The target is Endonuclease III: MNEIVRILKDQNTKFAASAITKVAGERDPFLVLISCLLSLRTKDAVTSAASNRLFSLAKTPEGMVGLSTADIENAIYPVGFYRRKSVQIREISKTLIEENDSKVPDEIDDLLKLKGVGRKTANIVVTFGFGKPGIAVDTHVHRISNRLGLVLTKTPDQTEFELRRILPEEYWRDFNDLLVVHGQNVCTPISPRCSECPISRYCRKVGVARSR

The starting binder is a 125-residue nanobody: QVQLVESGGGSVQAGGSLRLSCVASGDIRSLFGMGWFRQAPGKEREGVAALTVVLLFKYYADSVKGRFTVSLDNAKNTVYLQMNSLKPEDTALYYCAAPRKGTNKLSSPEVYDYWGQGTQVTVSA

Folding the sequences together gives this model.
Amino acid sequence: MNEIVRILKDQNTKFAASAITKVAGERDPFLVLISCLLSLRTKDAVTSAASNRLFSLAKTPEGMVGLSTADIENAIYPVGFYRRKSVQIREISKTLIEENDSKVPDEIDDLLKLKGVGRKTANIVVTFGFGKPGIAVDTHVHRISNRLGLVLTKTPDQTEFELRRILPEEYWRDFNDLLVVHGQNVCTPISPRCSECPISRYCRKVGVARSR
Amino acid sequence: QVQLVESGGGSVQAGGSLRLSCVASGDIRSLFGMGWFRQAPGKEREGVAALTVVLLFKYYADSVKGRFTVSLDNAKNTVYLQMNSLKPEDTALYYCAAPRKGTNKLSSPEVYDYWGQGTQVTVSA
Repeated sequence: MNEIVRILKDQNTKFAASAITKVAGERDPFLVLISCLLSLRTKDAVTSAASNRLFSLAKTPEGMVGLSTADIENAIYPVGFYRRKSVQIREISKTLIEENDSKVPDEIDDLLKLKGVGRKTANIVVTFGFGKPGIAVDTHVHRISNRLGLVLTKTPDQTEFELRRILPEEYWRDFNDLLVVHGQNVCTPISPRCSECPISRYCRKVGVARSR
Repeated sequence: QVQLVESGGGSVQAGGSLRLSCVASGDIRSLFGMGWFRQAPGKEREGVAALTVVLLFKYYADSVKGRFTVSLDNAKNTVYLQMNSLKPEDTALYYCAAPRKGTNKLSSPEVYDYWGQGTQVTVSA
């Protein structure tokens, strides 16, 4: 195991697990997909509570279509954009029933055809829902990968493509959780805590003007 | 452009140790990584060990795992190959190399663009 990855894994035992790690424990591709959609632009605690309420009502595409939009809204409130997400959840569930035999696709390109599903969500589903290789890149992974000097990119999608080319595949699954937890607690968006960073001596600190 | 200079080769008896050095110079600020390759007479060049500069991902051929260690000294722009428990099969010309572009295929010689001149390692029975 890479020494820097080991250092980050050890650091992360001291912090709460990311939303992606909590979702991975379920391994149902449909629940992974819906949980990931709920998590977008929403705090982890709100997402967890909303997922629990919604999944007590339905856990299948058929079950979701059987709920009214209002039922879903009430279950997931106050998830960010909950009215839009309620419509989205029903529409995706209907599409899965009508076009994919009520099953979630296991390929990124097919997942991207679902309404409002981007590359981050698609990567999470193939990785944690299906156990296939994938690397989810959010703003934390993007920021930290650039700060480290591992990539030189302007968007999370570009960062994903670069990491797929340069990062050993055995680390793809864990890379999101490692950097999300690190980014929430140490390598923060504003004034990262470089004095407390256990990998500071390996970091090029690209674009870091101020640190703590 | 990057220049690579190997040193530290020589002759040693089986069970012995050697440390190879590869000093990088030139346009090295964006250097992605460096690798060690070897070529024995009558054989194809094969990957031995490699590392990336950022995050220090390390790669080893199965035949050298547990015996060889690759490391980086950033202050000296030098990559080392510590070779322990040497065997006659390790006898070869050892090359340091670096790719122009980043890659997760650092065990493959085809991704490398800059090569040193090589240093001979001879392990006697």

The site includes the target's Leu148 to Leu152 stretch, the region from Arg165 to Tyr171, Asn2 and Ile4 near the N-terminus, and Tyr202 and Arg204 toward the C-terminus. At the start, the binder meets it with Phe32 in CDR1, a hydrophobic run from Val54 to Phe57 in CDR2, and hydrogen bonds from Gly102 and Asn104 in CDR3. Numbering is sequential along each chain, with no antibody scheme.

All structures and changes in binding are computed predictions, unconfirmed by measurement. Each variant makes substitutions in the working design, the best binder so far, and is compared with it.

Q: What happens when CDR1 Phe32 goes to Tyr?

A: The variant ranks far worse. Phe32 rests against the target's Ile166, and with tyrosine the binder cannot be placed reliably. The added hydroxyl may be awkward to accommodate at this nonpolar contact.

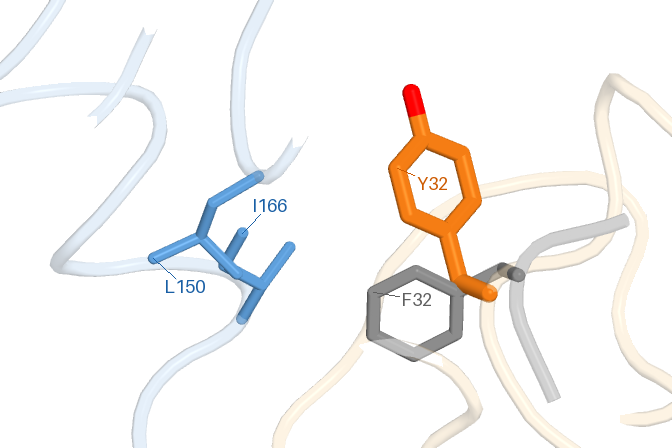
Phe32 to Tyr, with the old side chain gray, the new one orange, and target residues Leu150 and Ile166 blue. In every panel, a dashed line is a polar contact in that particular model; a bond that most other predictions lack is treated as absent in the text.

Q: How does Leu31 to Val in CDR1 fare with Thr103 to Ser in CDR3?

A: It ranks far worse, with no dependable binding arrangement. Leu31 only brushes target Arg204, and Thr103 grazes target Arg165 and Ile166. Both side chains shrink, but such light contacts do not explain the drop.

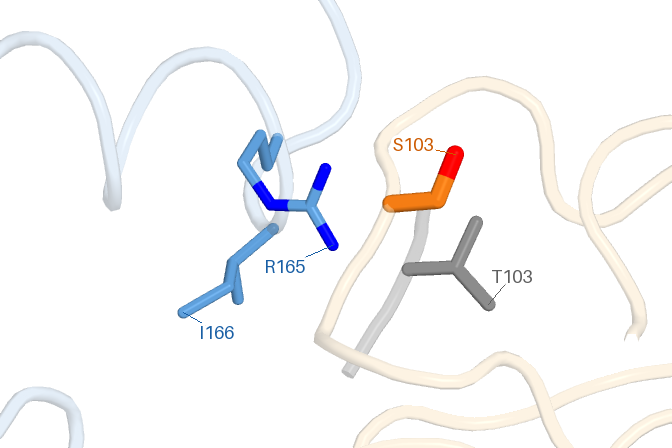
Thr103 to Ser beside target Arg165 and Ile166.

Q: What about Leu56 to Gly in CDR2, with Asn104 to Thr and Lys105 to Asp in CDR3?

A: This ranks much worse, and the complex becomes uncertain. Leu56 lies against target Tyr202, while Asn104 hydrogen-bonds to the target backbone at Arg164, Arg165 and Leu167. Glycine removes a packing surface and threonine may not reproduce those bonds, though neither effect is isolated from the charge reversal at 105.

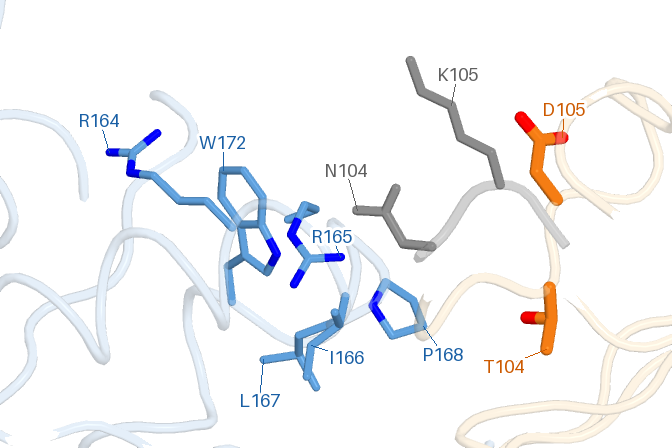
Asn104 to Thr and Lys105 to Asp, overlaid on the earlier pose near target Arg164, Arg165 and Leu167.

Q: What follows from Tyr59 to Ala in CDR2 and Lys101 to Arg in CDR3?

A: The pair ranks far worse and leaves the binder's placement unresolved. Tyr59 skims target Ile166 and Pro168, and Lys101 just reaches target Arg165. These marginal contacts offer no clear cause.

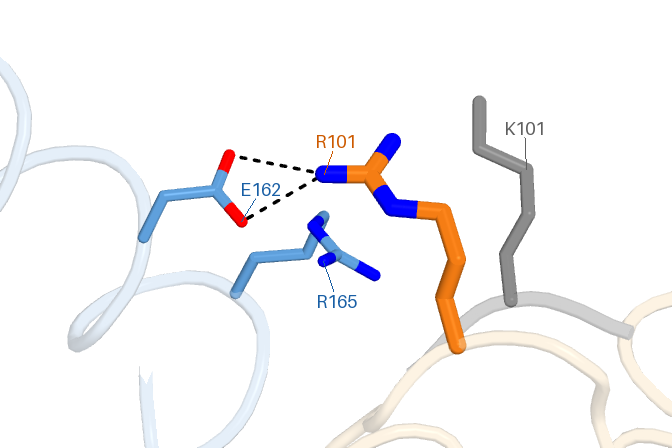
Lys101 to Arg near target Glu162 and Arg165.

Q: How do Leu56 to Arg in CDR2 and Arg100 to Lys in CDR3 fare?

A: The variant ranks better and becomes the working design. Arg56 still lies against target Tyr202, although position 56 loses its backbone hydrogen bond to target Asn2, and binder Val54 leaves target Gly149. Arginine's long, flat-tipped side chain may suit an aromatic ring. Position 100 has no steady target contact before or after, but either substitution could be responsible.

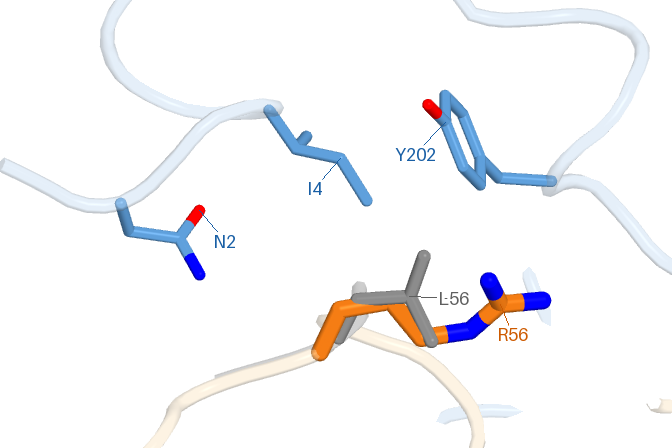
Leu56 to Arg with target Asn2, Ile4 and Tyr202.

Q: What about Phe57 to Tyr in CDR2, with Gly102 to Tyr and Thr103 to Phe in CDR3?

A: Together they rank far worse, giving no trustworthy pose. Phe57 sits among target Asn2, Leu167, Pro168 and Tyr171, and the Gly102 backbone hydrogen-bonds to target Arg165. New rings in CDR3 might crowd that close approach.

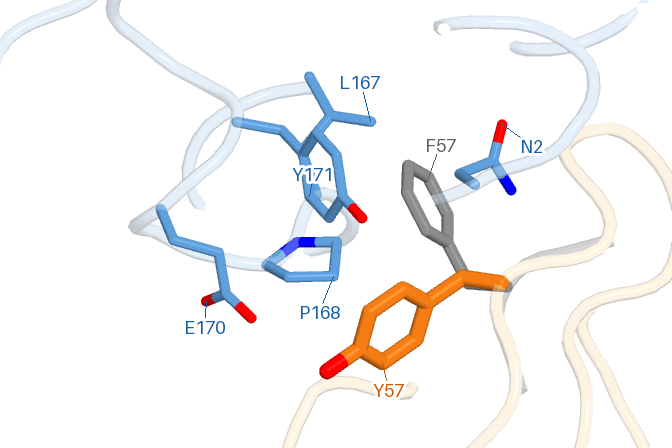
Phe57 to Tyr, overlaid on the earlier pose near target Asn2, Leu167, Pro168 and Tyr171.

Q: What comes of Arg29 to Tyr and Phe32 to Tyr in CDR1, plus Phe57 to Leu?

A: The result ranks much worse. Tyr29 makes fuller contact with target Arg204, and Tyr32 stays against target Ile166 while adding a hydrogen bond to its backbone. The smaller Leu57 loses target Leu167. That loss may matter, but Tyr32 is also unfavorable alone in the starting design. Added contacts need not improve a design.

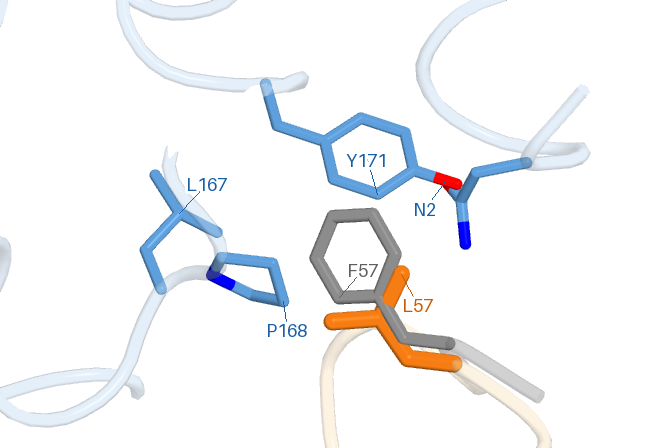
Phe57 to Leu among target Asn2, Leu167, Pro168 and Tyr171.

Q: How does Val54 to Ile in CDR2 compare?

A: It ranks better and is carried forward. Valine contacts target Leu148 and Leu150; isoleucine keeps Leu148, gives up Leu150, and reaches Gly149 and Arg204. Its extra carbon plausibly fits this patch better in the current pose.

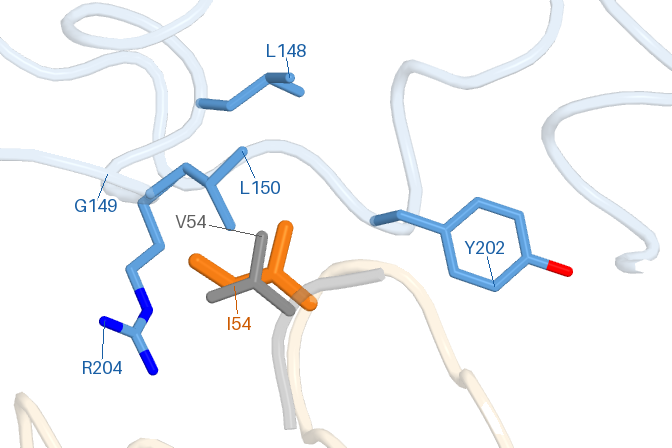
Val54 to Ile beside target Leu148, Gly149, Leu150 and Arg204.

Q: What happens with Phe32 to Gln and Thr103 to Ile?

A: This variant ranks far worse. Gln32 trades the ring's contact with target Ile166 for a hydrogen bond to the backbone of target Gly149, while position 103 remains peripheral. Binder Ile54 loses Gly149, and binder Asn104 loses bonds to the target backbone at Arg164 and Arg165. The new polar contact apparently cannot compensate.

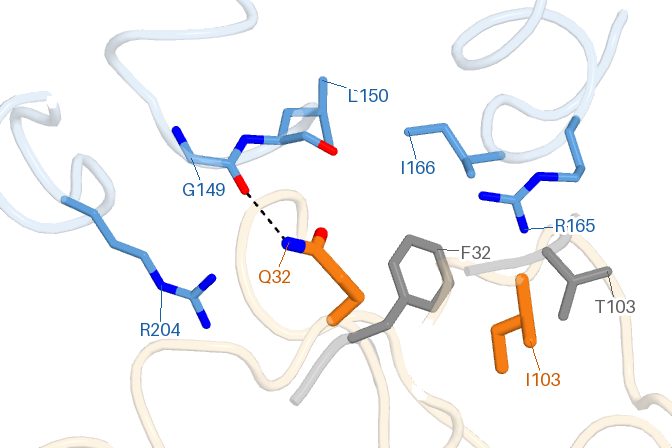
Phe32 to Gln and Thr103 to Ile with target Gly149, Arg165 and Ile166.

Q: What does Gly102 to Pro do?

A: It ranks far worse, and no convincing complex emerges. Gly102 hydrogen-bonds through its backbone to target Arg165. Proline restricts backbone angles, which may not suit CDR3 as it sits in this working design.

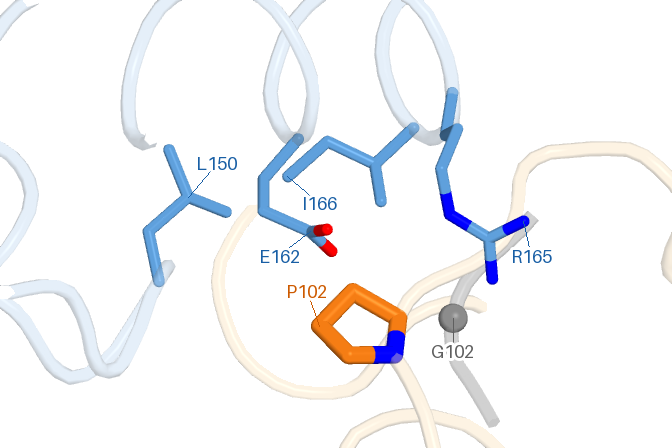
Gly102 to Pro near target Glu162, Arg165 and Ile166.

Q: And Gly102 to Pro together with Lys105 to Thr?

A: This also ranks far worse, with the pose in doubt. Lys105 has no stable target contact, and replacing it does not offset proline at the position facing target Arg165.

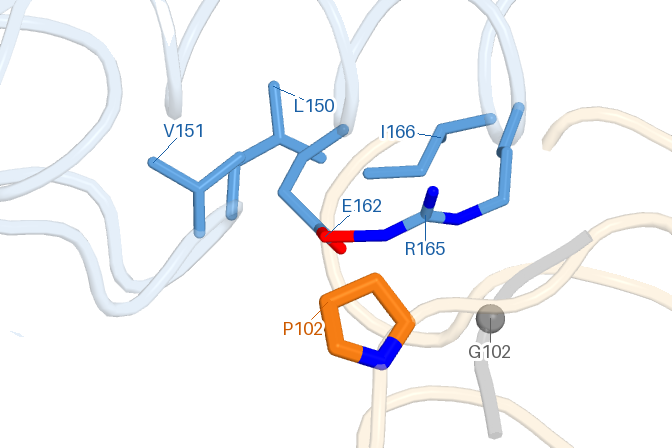
Gly102 to Pro with target Leu150, Val151, Arg165 and Ile166.

Q: How do Ser30 to Asp and Leu31 to Gly in CDR1 fare with Tyr59 to Asp?

A: They rank much worse, and the binder has no reliable placement. In the working design, the Leu31 backbone now hydrogen-bonds to target Arg204, which Ser30 grazes, and Tyr59 brushes target Pro168. Glycine may loosen CDR1, or the new negative charges may be costly to bury.

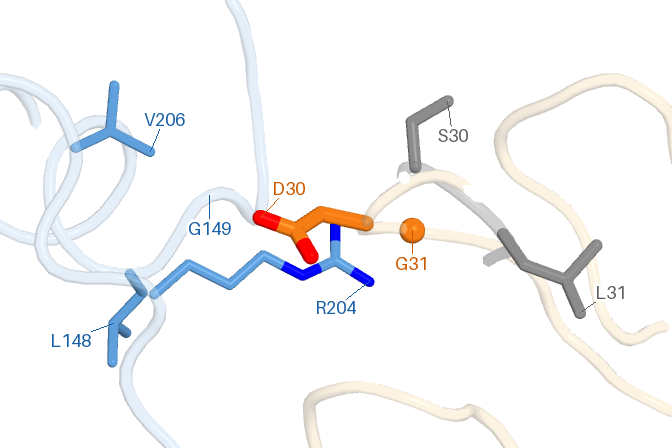
Leu31 to Gly and Ser30 to Asp, overlaid on the earlier pose near target Arg204 and Val206.

Q: What does Lys105 to Thr do alone?

A: The variant ranks far worse. Neither residue contacts the target steadily, so the interface does not explain this. An effect on the shape of CDR3 is one possibility.

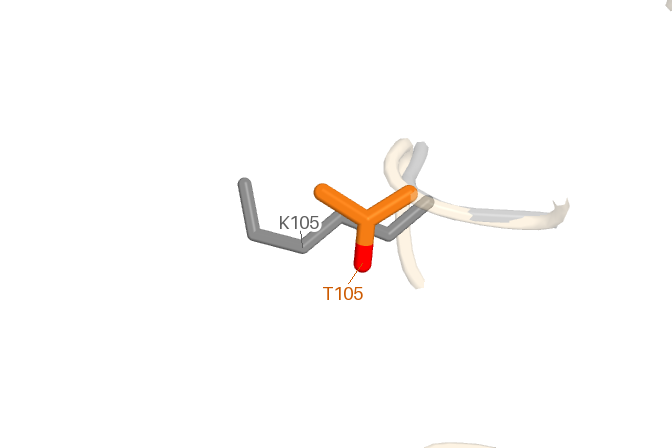
Lys105 to Thr, with no target residue close enough to draw.

Q: What about Ile54 to Val, with Gly102 to Pro and Ser108 to Asn in CDR3?

A: This ranks better, and all three substitutions enter the working design. The pose shifts. Pro102 keeps the backbone hydrogen bond to target Arg165 and adds nonpolar contact with Ile166. Val54 lies on target Leu148, Gly149 and Leu150, while position 108 still has no steady contact.

Elsewhere, binder Phe32 moves from Ile166 to target Gly149 and Leu150, and the backbone of binder Ile28 bonds to target Arg204. Binder Phe57 loses target Leu167, and Asn104 loses its bond to target Arg164. Proline seems to need this altered setting, since it ranks far worse alone, but the roles of Val54 and Asn108 cannot be separated.

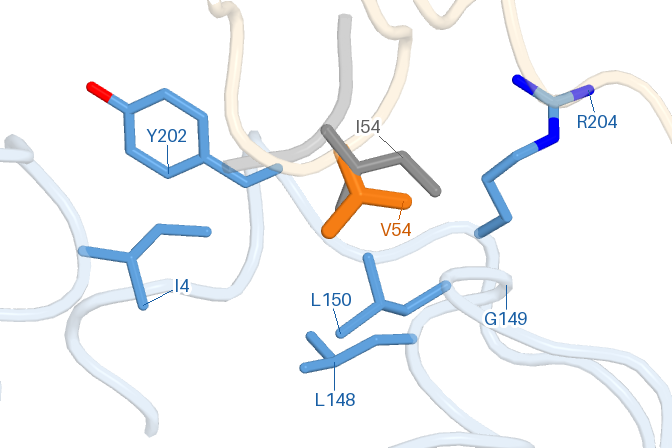
Ile54 to Val beside target Leu148, Gly149, Leu150 and Arg204.

Q: How does Arg29 to Val compare?

A: It ranks about the same, so the working design keeps arginine. Both side chains rest on target Val206, suggesting that this contact does not depend on a charge.

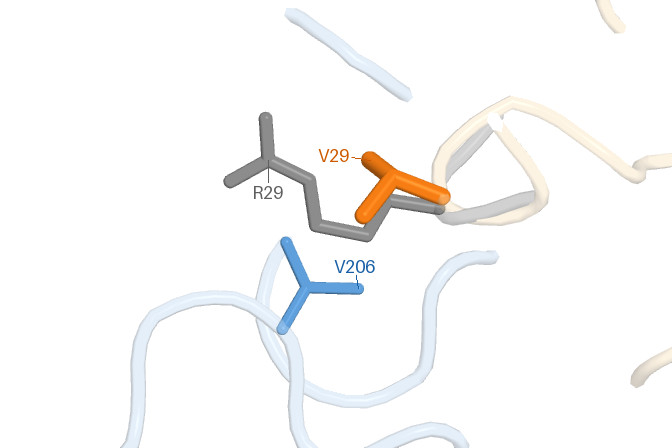
Arg29 to Val beside target Val206.

Q: What follows from Ser30 to Trp, Arg56 to Val and Pro102 to Phe?

A: The combination ranks far worse and yields no credible pose. Ser30 only skims target Leu152, while Arg56 meets target Tyr202 and Pro102 meets target Arg165 and Ile166. The large rings may not fit, or valine may fall short of Tyr202.

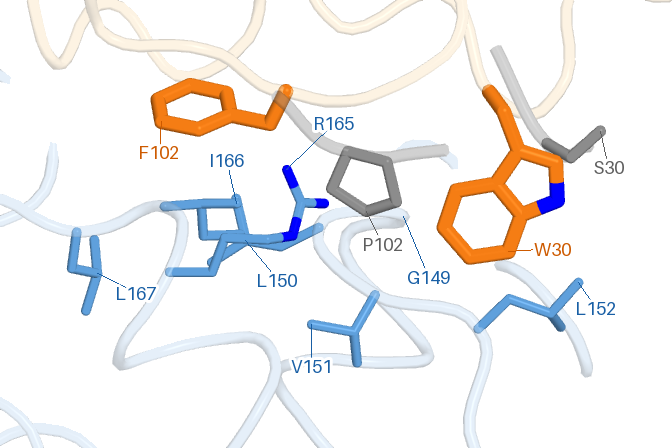
Pro102 to Phe and Ser30 to Trp with target Leu152, Arg165 and Ile166.

Q: What about Phe32 to His with Phe57 to Arg?

A: These rank much worse, leaving the complex uncertain. Phe32 now covers target Gly149, Leu150, Val151 and Leu152, and Phe57 rests on target Pro168. More polar side chains probably suit these nonpolar surfaces poorly, though neither is tested alone.

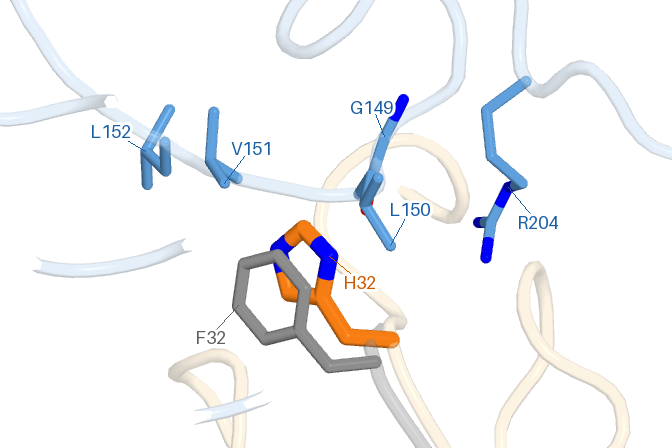
Phe32 to His near target Gly149, Leu150, Val151 and Leu152.

Q: What happens when Phe32 goes to Leu?

A: It ranks far worse, with no dependable placement. Leucine is hydrophobic too, so the target stretch from Gly149 to Leu152 appears to favor phenylalanine's broad, flat ring in particular.

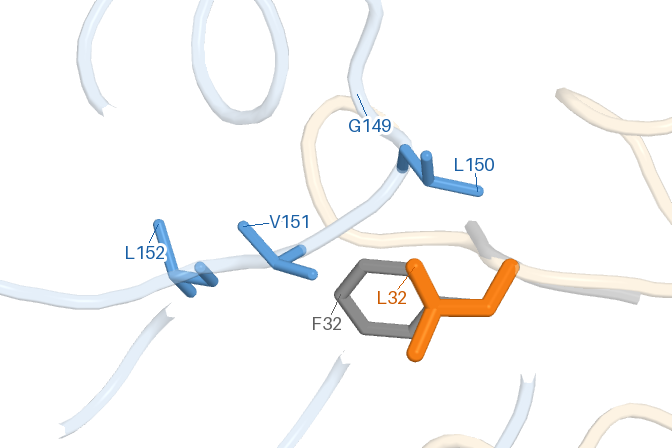
Phe32 to Leu, overlaid on the earlier pose beside target Gly149, Leu150, Val151 and Leu152.

The best design overall ranks far better than the start and has a confidently predicted interface. It carries Leu56 to Arg, Arg100 to Lys, Gly102 to Pro and Ser108 to Asn, with position 54 back at valine.

Its sequence is: QVQLVESGGGSVQAGGSLRLSCVASGDIRSLFGMGWFRQAPGKEREGVAALTVVLRFKYYADSVKGRFTVSLDNAKNTVYLQMNSLKPEDTALYYCAAPKKPTNKLSNPEVYDYWGQGTQVTVSA

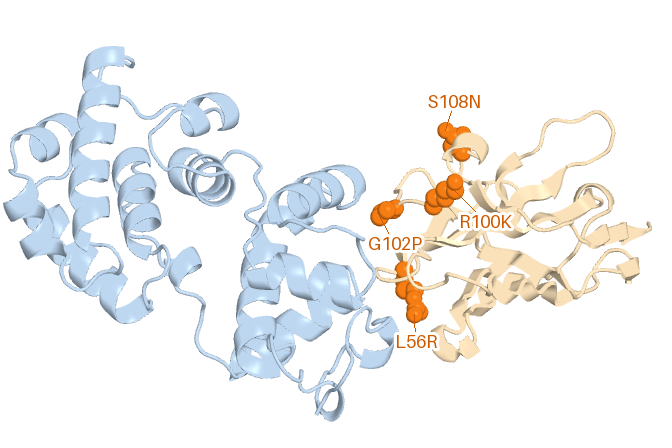
The final complex, with the target pale blue, the binder pale orange, and side chains that differ from the start as orange spheres.

For this target, the predictions favor nonpolar packing bordered by hydrogen bonds. On target Leu148 to Leu152, they favor phenylalanine at binder position 32 and a branched hydrophobic residue at 54, valine or isoleucine depending on the setting, alongside Leu55. Binder Arg56 meets target Tyr202, and Phe57 meets target Pro168. At target Arg165 and Ile166, they favor Asn104 and a compact residue at 102, with proline preferred only in the company of Val54 and Asn108. The binder's Ile28 backbone and framework Asn74 and Asn77 hydrogen-bond to target Arg204, while position 29 accepts arginine or valine.

The predictions argue against replacing Phe32, even conservatively, and against threonine at 105 despite its lack of steady contact. Replacing Phe57 or Asn104, or putting large rings at 102, also looks unfavorable, although that evidence comes only from combined substitutions.